Scientist: The target is the FliG C-terminal domain-containing protein from a Clostridiales bacterium: MQLDNDTLRKLLELDDESFRSIIRKISIAAGADQAKTEAFASDVSGIKRSLSKMTPAQAEKILNTAGKEKSDEILRIIKGGR

The starting antibody Fv, with heavy (HC) and light (LC) chains each numbered sequentially, is: VH: QVQLQQSGTELVMPGASVKMSCKASGYTFTDYDMHWVKQRPGQGLEWIGSIYPGNGDTSHNEKFKGKATLTVDESSSTAYMQLSSLTSEDSAVYFCSRQKLLVTAMDYWGQGTSVTVSS VL: DIVLTQSPAILSVSPGERVSFSCRASQNIELVLHWYQQRTNESPRLIIKYASLLESGIPSRFSGSGSGTDFTLSINSVESEDIADYYCQQGFDEPFTFGGGTKLELK

A model of the two together, with the target as the first chain:
Amino acid sequence: MQLDNDTLRKLLELDDESFRSIIRKISIAAGADQAKTEAFASDVSGIKRSLSKMTPAQAEKILNTAGKEKSDEILRIIKGGR
Amino acid sequence: QVQLQQSGTELVMPGASVKMSCKASGYTFTDYDMHWVKQRPGQGLEWIGSIYPGNGDTSHNEKFKGKATLTVDESSSTAYMQLSSLTSEDSAVYFCSRQKLLVTAMDYWGQGTSVTVSS
Amino acid sequence: DIVLTQSPAILSVSPGERVSFSCRASQNIELVLHWYQQRTNESPRLIIKYASLLESGIPSRFSGSGSGTDFTLSINSVESEDIADYYCQQGFDEPFTFGGGTKLELK
């Protein structure tokens, strides 16, 4: 699975609550505890701002710091919404 | 090691301009927002603005629009802030700081540049 | 602009005491509040992010709590190296703002 411009753009176009739900799922998949998950979910505008500046390659680089298995699960969440 | 090295102390006359630098090393300069923060004795810390070196986008505290101009030189990994039309209110220590990825906090700070505006 | 009010202005303590720093926001900022330590003649140092998340390399005697408008930084047993000014910063909305600071000093 690869992150592309269309996927990243669609993610950024989500309303805040949908984006927040995705951030929670991603955080849990990445192994974050509840405190970290809620912290990231509370900063939707900050995370959206950071992602809007990144190329897909830069975003994928950050994603891959979680390891291959977690990165693959996170990509499924982003693309499928599940 | 991440390091932000700022330029030296500035003694300047009212009405002049000053341009200070913040040289980054130990990380990919274009991936992180760079922030500028003012500190006067007894006044605490005041956010001036930020620049994203990857595309040159800036944000300013409205109070500093027209006062502070933020630029970068990618080739030297250096951020700049120019302060114009200096008054005694501009006498302060100015910090550059790097924003942490995906977090709105600043994890590395320069040592500060002291600016003194005298008549 | 979001105003952060820190209290008290000065905390005087003996080594080993527990101390708490208050930061109150003028509006709900959820968890987007960060804490910095600044020792005399040094730059600020990030210690807590998102109200409660300890930054790497910061001693576990530091902790943070709160959400919304009321936030607390605590040191459960003050050491002499903790003598510094402490600032809260909100990252919820631009312009980002800092509290006025609390000075921690020894009795």
């Amino acid at each position: 699975m690869q992150l592309d411009n269309d996927t990243l753009r669609k993610l950024l176009e989500l309303d805040d609550e949908s984006f927040r739900s995705i951030i929670r799922k991603i955080s849990i998949a990445a192994g974050a505890d509840q405190a970290k998950t809620e912290a990231f979910a509370s900063d939707v505008s900050g995370i959206k701002r950071s992602l809007s500046k990144m190329t897909p390659a830069q975003a994928e680089k950050i994603l891959n710091t979680a390891g291959k298995e977690k990165s693959d699960e996170i990509l499924r969440i982003i693309k499928g919404g599940r | 090691q991440v390091q932000l090295q700022q330029s030296g102390t500035e003694l300047v006359m009212p009405g002049a301009s000053v341009k200070m630098s913040c040289k980054a090393s130990g990380y990919t300069f274009t991936d992180y927002d760079m922030h500028w923060v003012k500190q006067r004795p007894g006044q605490g810390l005041e956010w001036i603005g930020s620049i994203y070196p990857g595309n040159g986008d800036t944000s300013h505290n409205e109070k500093f629009k027209g006062k502070a101009t933020l630029t970068v030189d990618e080739s030297s990994s250096t951020a700049y802030m120019q302060l114009s039309s200096l008054t005694s209110e501009d006498s302060a220590v100015y910090f550059c700081s790097r924003q942490k990825l995906l977090v709105t906090a600043m994890d590395y700070w320069g040592q500060g540049t002291s600016v003194t505006v005298s008549s | 602009d979001i105003v952060l009010t820190q209290s008290p202005a000065i905390l005087s303590v003996s080594p080993g005491e527990r101390v708490s720093f208050s930061c109150r926001a003028s509006q709900n900022i959820e968890l987007v509040l960060h804490w910095y330590q600044q020792r005399t003649n040094e730059s600020p140092r990030l210690i807590i992010k998102y109200a409660s998340l300890l930054e790497s390399g910061i001693p576990s005697r530091f902790s943070g709590s709160g959400s919304g408008t009321d936030f607390t930084l605590s040191i459960n047993s003050v050491e002499s190296e903790d003598i510094a000014d402490y600032y809260c910063q909100q990252g919820f909305d631009e312009p980002f703002t800092f509290g006025g600071g609390t000075k921690l000093e020894l009795k």

Colleague: Every structure here, and every verdict on binding, comes from computation rather than measurement.

Scientist: What happens with HC Thr104 to Ser and LC Phe92 to Trp?

Colleague: Predicted binding is stronger, so both stay. LC Trp92 gains a backbone hydrogen bond to the target's Ser45, and HC Tyr52 bonds to the target's Gln58. The smaller HC Ser104 only brushes the target's Asp43. Either swap could be responsible.

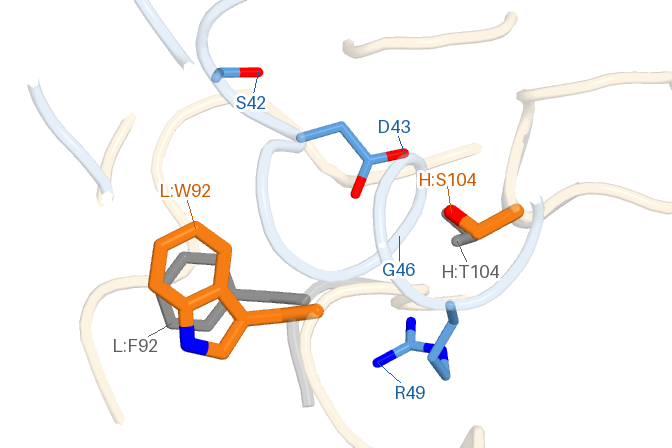
LC Phe92 to Trp and HC Thr104 to Ser, with old side chains gray, new ones orange, and target Ser42, Asp43, Gly46 and Arg49 blue. Dashes in these pictures mark polar contacts in a single prediction; the text goes by what most predictions agree on, which may be fewer bonds.

Scientist: Building on that, HC Asp57 to Leu and HC Leu102 to Phe?

Colleague: Predicted binding strengthens again, and both carry forward. In CDR-H3, HC Phe102 keeps leucine's contacts with target Leu51 and Ile62, adds Ile47, Ser50 and Met54, and hydrogen-bonds to Ser50 through its backbone. The ring plausibly covers this greasy patch better, though HC Leu57, grazing target Lys53, may contribute. The Gln58 bond is lost.

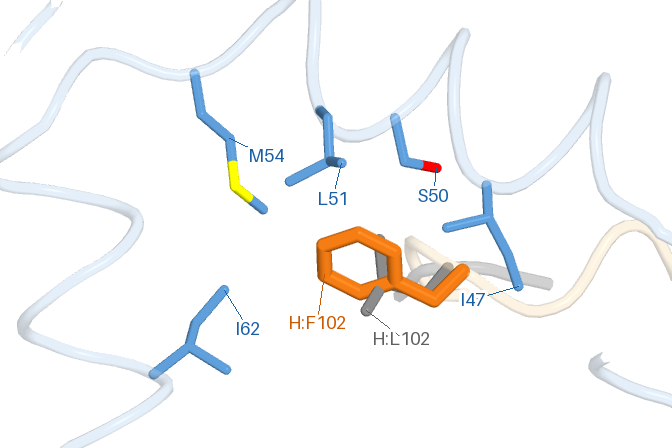
HC Leu102 to Phe beside target Ile47, Ser50, Leu51, Met54 and Ile62.

Scientist: How about LC Leu31 to Lys and LC Phe96 to Leu?

Colleague: Predicted binding is much weaker. LC Leu31 rests against target Glu38 and Ser42, whereas lysine forms no salt bridge and scarcely reaches Ser42. LC Leu96 largely gives up the ring's contact with target Arg49. Both probably cost packing.

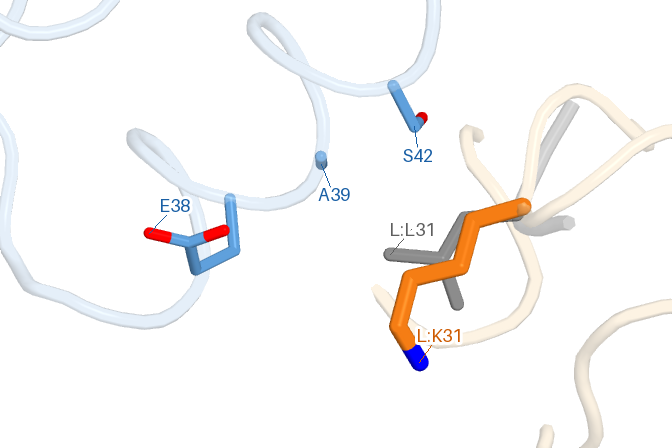
LC Leu31 to Lys near target Glu38, Ala39 and Ser42.

Scientist: And LC Tyr50 to Trp with LC Phe96 to Tyr?

Colleague: Far weaker predicted binding, with no reliable placement on the target. In CDR-L2, LC Tyr50 lies against target Ala39 and hydrogen-bonds to Asp43. Tryptophan may not reproduce that fit, but the new hydroxyl at LC 96 could also matter.

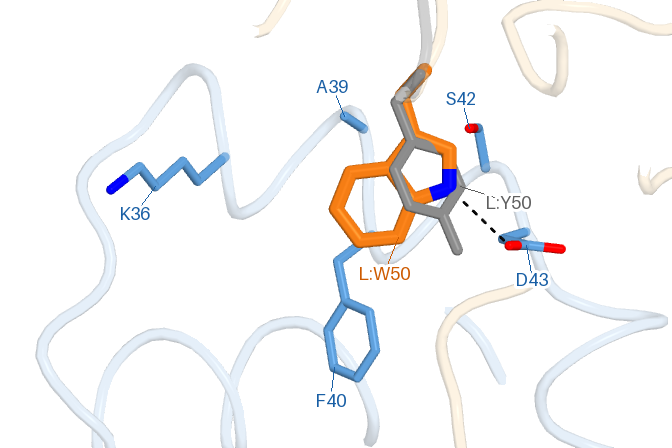
LC Tyr50 to Trp near target Ala39, Phe40 and Asp43.

Scientist: What about LC Glu30 to Gln and LC Tyr50 to His?

Colleague: Predicted binding is weaker. Histidine preserves the Ala39 contact and the Asp43 hydrogen bond, but neutral glutamine loses the salt bridge from LC Glu30 to target Arg20 and loosens against Ser42. This round can't separate their effects.

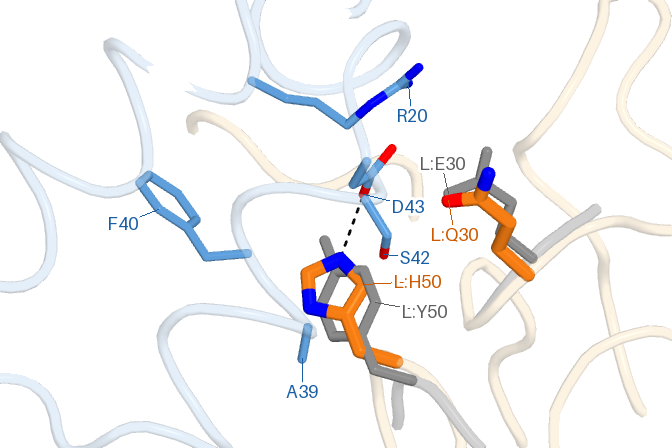
LC Tyr50 to His and LC Glu30 to Gln near target Arg20, Ala39 and Asp43.

Scientist: Suppose we take LC Tyr50 to Phe and LC Gly91 to Ala?

Colleague: Predicted binding becomes much weaker, and the complex's arrangement is uncertain. Phenylalanine lacks the hydroxyl for bonding to Asp43, while alanine adds a methyl where the LC backbone bonds to Arg49.

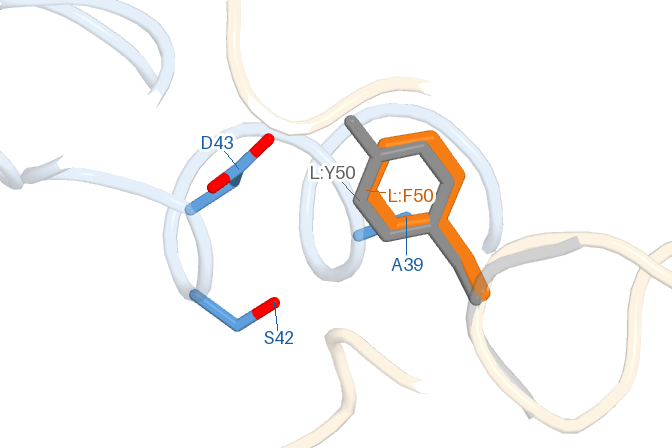
LC Tyr50 to Phe, overlaid on the earlier pose, near target Ala39 and Asp43.

Scientist: LC Tyr50 to Met with LC Gly91 to Glu?

Colleague: Again predicted binding is far weaker, without a dependable structure. Methionine offers neither ring nor hydrogen-bond donor, and glutamate may be too large for this CDR-L3 position.

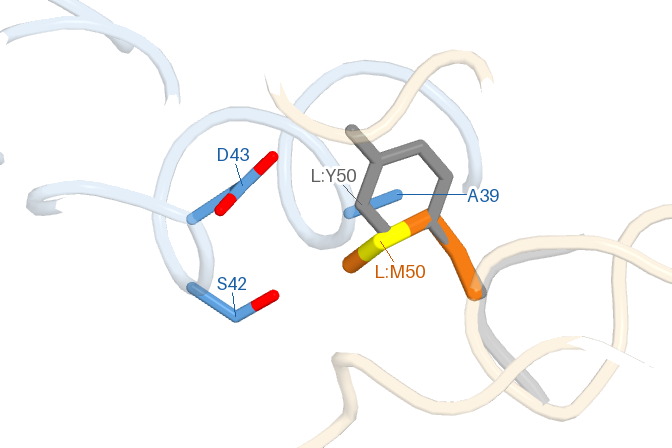
LC Tyr50 to Met, overlaid on the earlier pose, near target Ala39 and Asp43.

Scientist: What do HC Ser104 to Phe and LC Tyr50 to Arg do?

Colleague: They make predicted binding much weaker, leaving the placement unresolved. In the best design so far, both original residues hydrogen-bond to Asp43. Arginine could pair with that carboxylate in principle, but these larger side chains may not fit together.

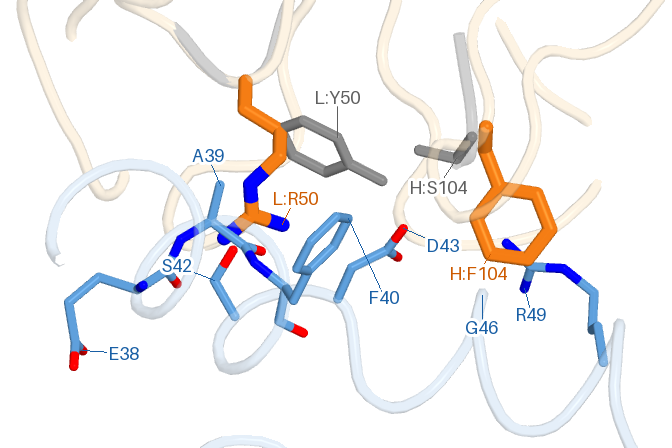
LC Tyr50 to Arg and HC Ser104 to Phe, overlaid on the earlier pose, near target Asp43 and Gly46.

Scientist: And HC Ala105 to Ser with LC Gly91 to Ser?

Colleague: Predicted binding is stronger, making this the best design so far. The contacts don't explain it: HC 105 has no lasting target contact either way, and LC 91 keeps its backbone bond to Arg49.

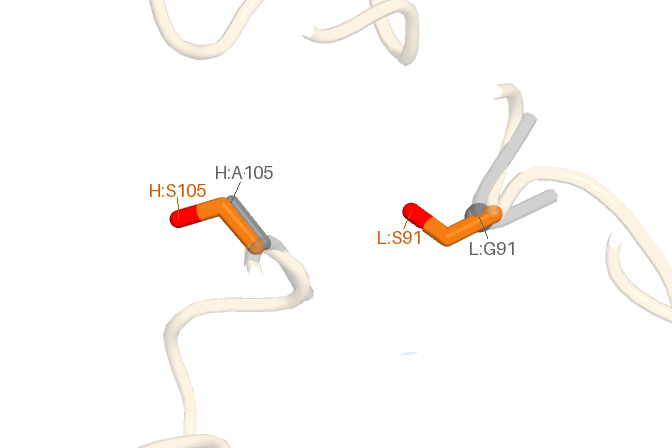
LC Gly91 to Ser and HC Ala105 to Ser, with no target residue near enough to draw.

Scientist: From there, HC Ser104 to Arg and LC Ser91 back to Gly?

Colleague: That gives far weaker predicted binding. The arginine forms a salt bridge with Asp43 and touches target Gly46, but sits near Arg49, where like charges may repel. LC 91 also loses its Arg49 bond.

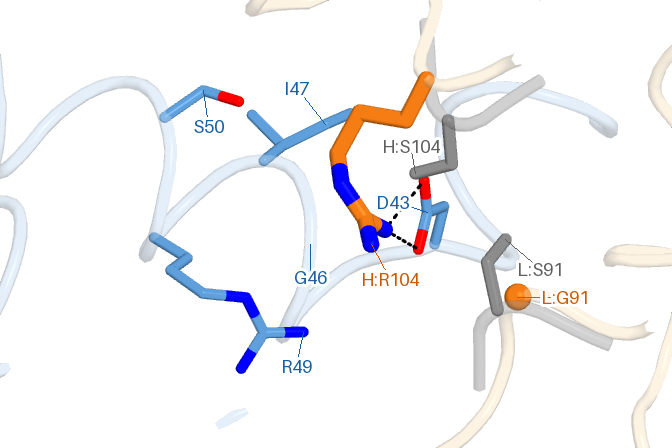
HC Ser104 to Arg and LC Ser91 to Gly near target Asp43, Gly46 and Arg49.

Scientist: How do HC Leu101 to Glu and LC Glu30 to Ala fare?

Colleague: Predicted binding is much weaker. HC Leu101 lies against Ser50 and Met54, whereas glutamate meets Ile62, an unlikely partner for a charge. HC Phe102 loses its Ser50 bond, and alanine removes the Arg20 salt bridge.

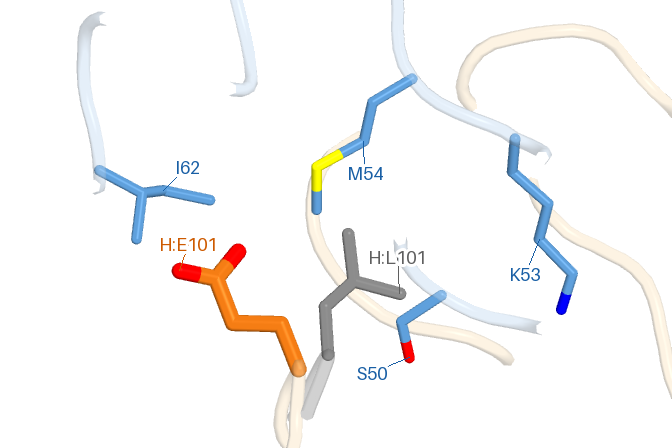
HC Leu101 to Glu near target Ser50, Met54 and Ile62.

Scientist: What of HC Val103 to Trp and LC Leu53 to Val?

Colleague: Much weaker predicted binding, and no trustworthy arrangement. HC Val103 only skims target Phe40, yet there may be no room for tryptophan. Shortening LC Leu53 could also cost its contacts with target Ala35 and Lys36.

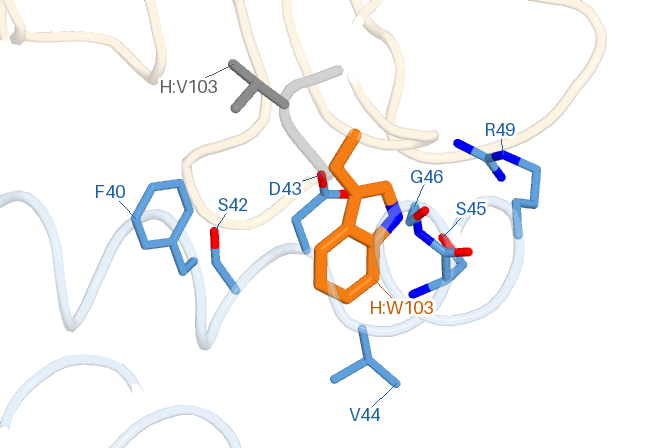
HC Val103 to Trp, overlaid on the earlier pose, near target Phe40 and Asp43.

Scientist: And LC Glu30 to Gly with LC Trp92 to Arg?

Colleague: Predicted binding is about unchanged, so neither is kept. The Arg20 salt bridge disappears, while LC Arg92 makes backbone bonds to Arg49 as well as Ser45. Either that compensates, or the bridge matters little.

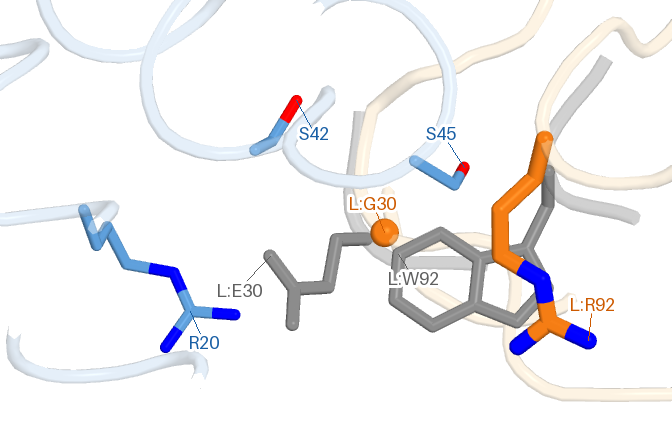
LC Trp92 to Arg and LC Glu30 to Gly near target Arg20, Ser42 and Ser45.

Scientist: What about HC Tyr52 to Phe and LC Val32 to Leu?

Colleague: Predicted binding holds roughly level, and we keep the originals. The ring still lies against Lys53, suggesting its hydroxyl is dispensable, and leucine meets Ser42 and Asp43 as valine does.

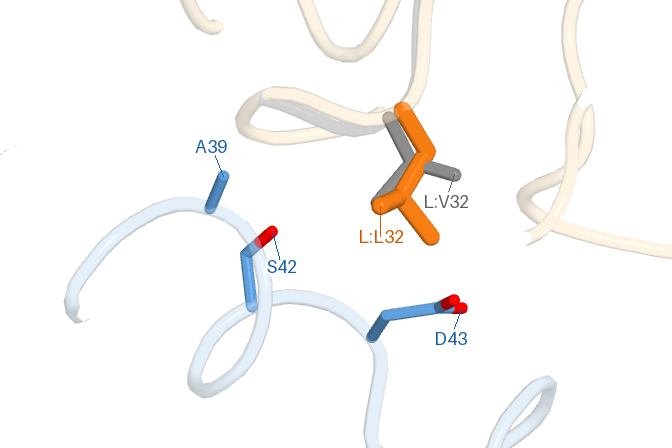
LC Val32 to Leu near target Ala39, Ser42 and Asp43.

Scientist: HC Ser104 to Phe with LC Ser91 to Ala?

Colleague: Here predicted binding is far weaker. Phenylalanine contacts Asp43, Gly46 and Ile47 but sacrifices the Asp43 hydrogen bond, and HC Leu101 leaves Ser50. Alanine retains the Arg49 bond, so I suspect bulk at HC 104, though it isn't isolated.

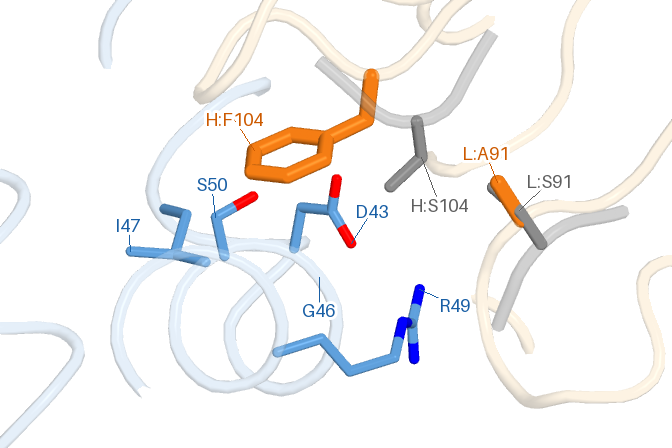
HC Ser104 to Phe and LC Ser91 to Ala near target Asp43, Gly46 and Ile47.

Scientist: How about HC Tyr52 to Trp and HC Asn55 to Ile?

Colleague: Predicted binding ends up much weaker, for reasons the contacts don't reveal. In CDR-H2, tryptophan still rests against Lys53, and isoleucine lightly touches Lys53, as asparagine does, plus Gln58.

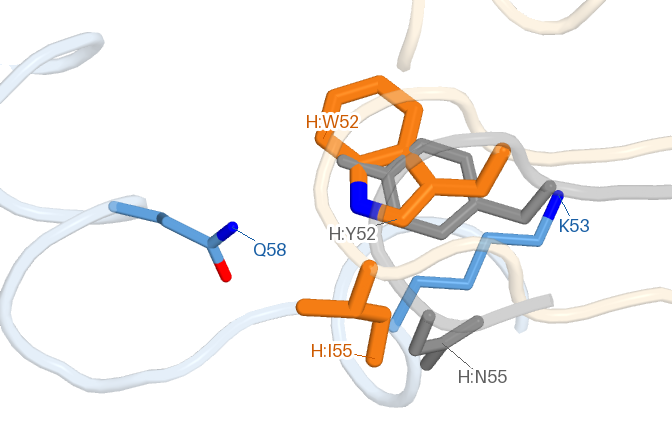
HC Tyr52 to Trp and HC Asn55 to Ile near target Lys53 and Gln58.

Scientist: And HC Leu101 to Glu with LC Leu31 to Val?

Colleague: Far weaker predicted binding. Glutamate again trades Ser50 and Met54 for Ile62, while the shorter valine loses Glu38 and only grazes Ala39 and Ser42. Both leucines seem useful for packing.

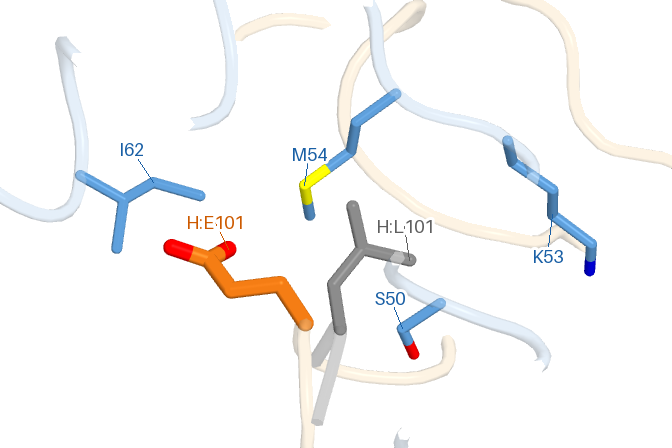
HC Leu101 to Glu beside target Ser50, Lys53, Met54 and Ile62.

Scientist: Which design comes out on top?

Colleague: The one from round nine, carrying HC Leu57, Phe102, Ser104 and Ser105 with LC Ser91 and Trp92. Its predicted binding is far stronger than the start's, with moderate confidence in the interface. Its sequence is: VH: QVQLQQSGTELVMPGASVKMSCKASGYTFTDYDMHWVKQRPGQGLEWIGSIYPGNGLTSHNEKFKGKATLTVDESSSTAYMQLSSLTSEDSAVYFCSRQKLFVSSMDYWGQGTSVTVSS VL: DIVLTQSPAILSVSPGERVSFSCRASQNIELVLHWYQQRTNESPRLIIKYASLLESGIPSRFSGSGSGTDFTLSINSVESEDIADYYCQQSWDEPFTFGGGTKLELK

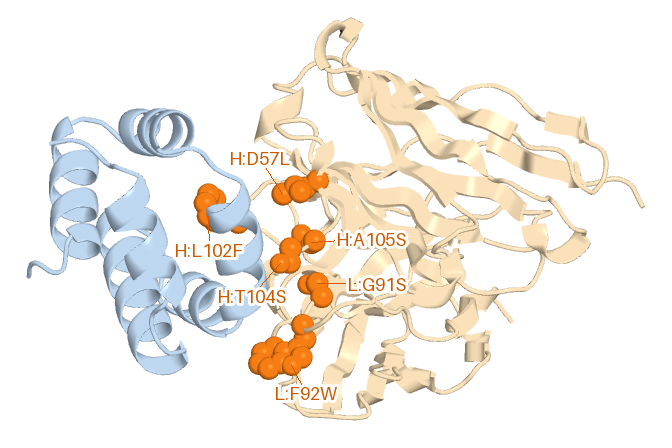
The final complex, target pale blue and binder pale orange, with changed side chains as orange spheres.

Scientist: So what does this target want?

Colleague: The predictions favor hydrophobic HC Leu101 and Phe102 over the target's patch around Ile47, Leu51 and Met54, and hydrogen bonds to its Asp43 from LC Tyr50 and a small HC Ser104. Target Lys53 takes a salt bridge from HC Asp33 and a tyrosine or phenylalanine ring at HC 52. Target Arg49 meets LC Phe96 and the backbone of LC Ser91, while Ser45 bonds to the backbone of LC Trp92. Aliphatic LC Leu31, Val32 and Leu53 cover the target helix from Ala35 to Asp43. The bridge from LC Glu30 to Arg20 appears negotiable.

They disfavor bulk at HC 103 or 104, an acid at HC 101, and replacing LC Tyr50 or Leu31. Since every swap comes paired with another, each single-position lesson remains an inference.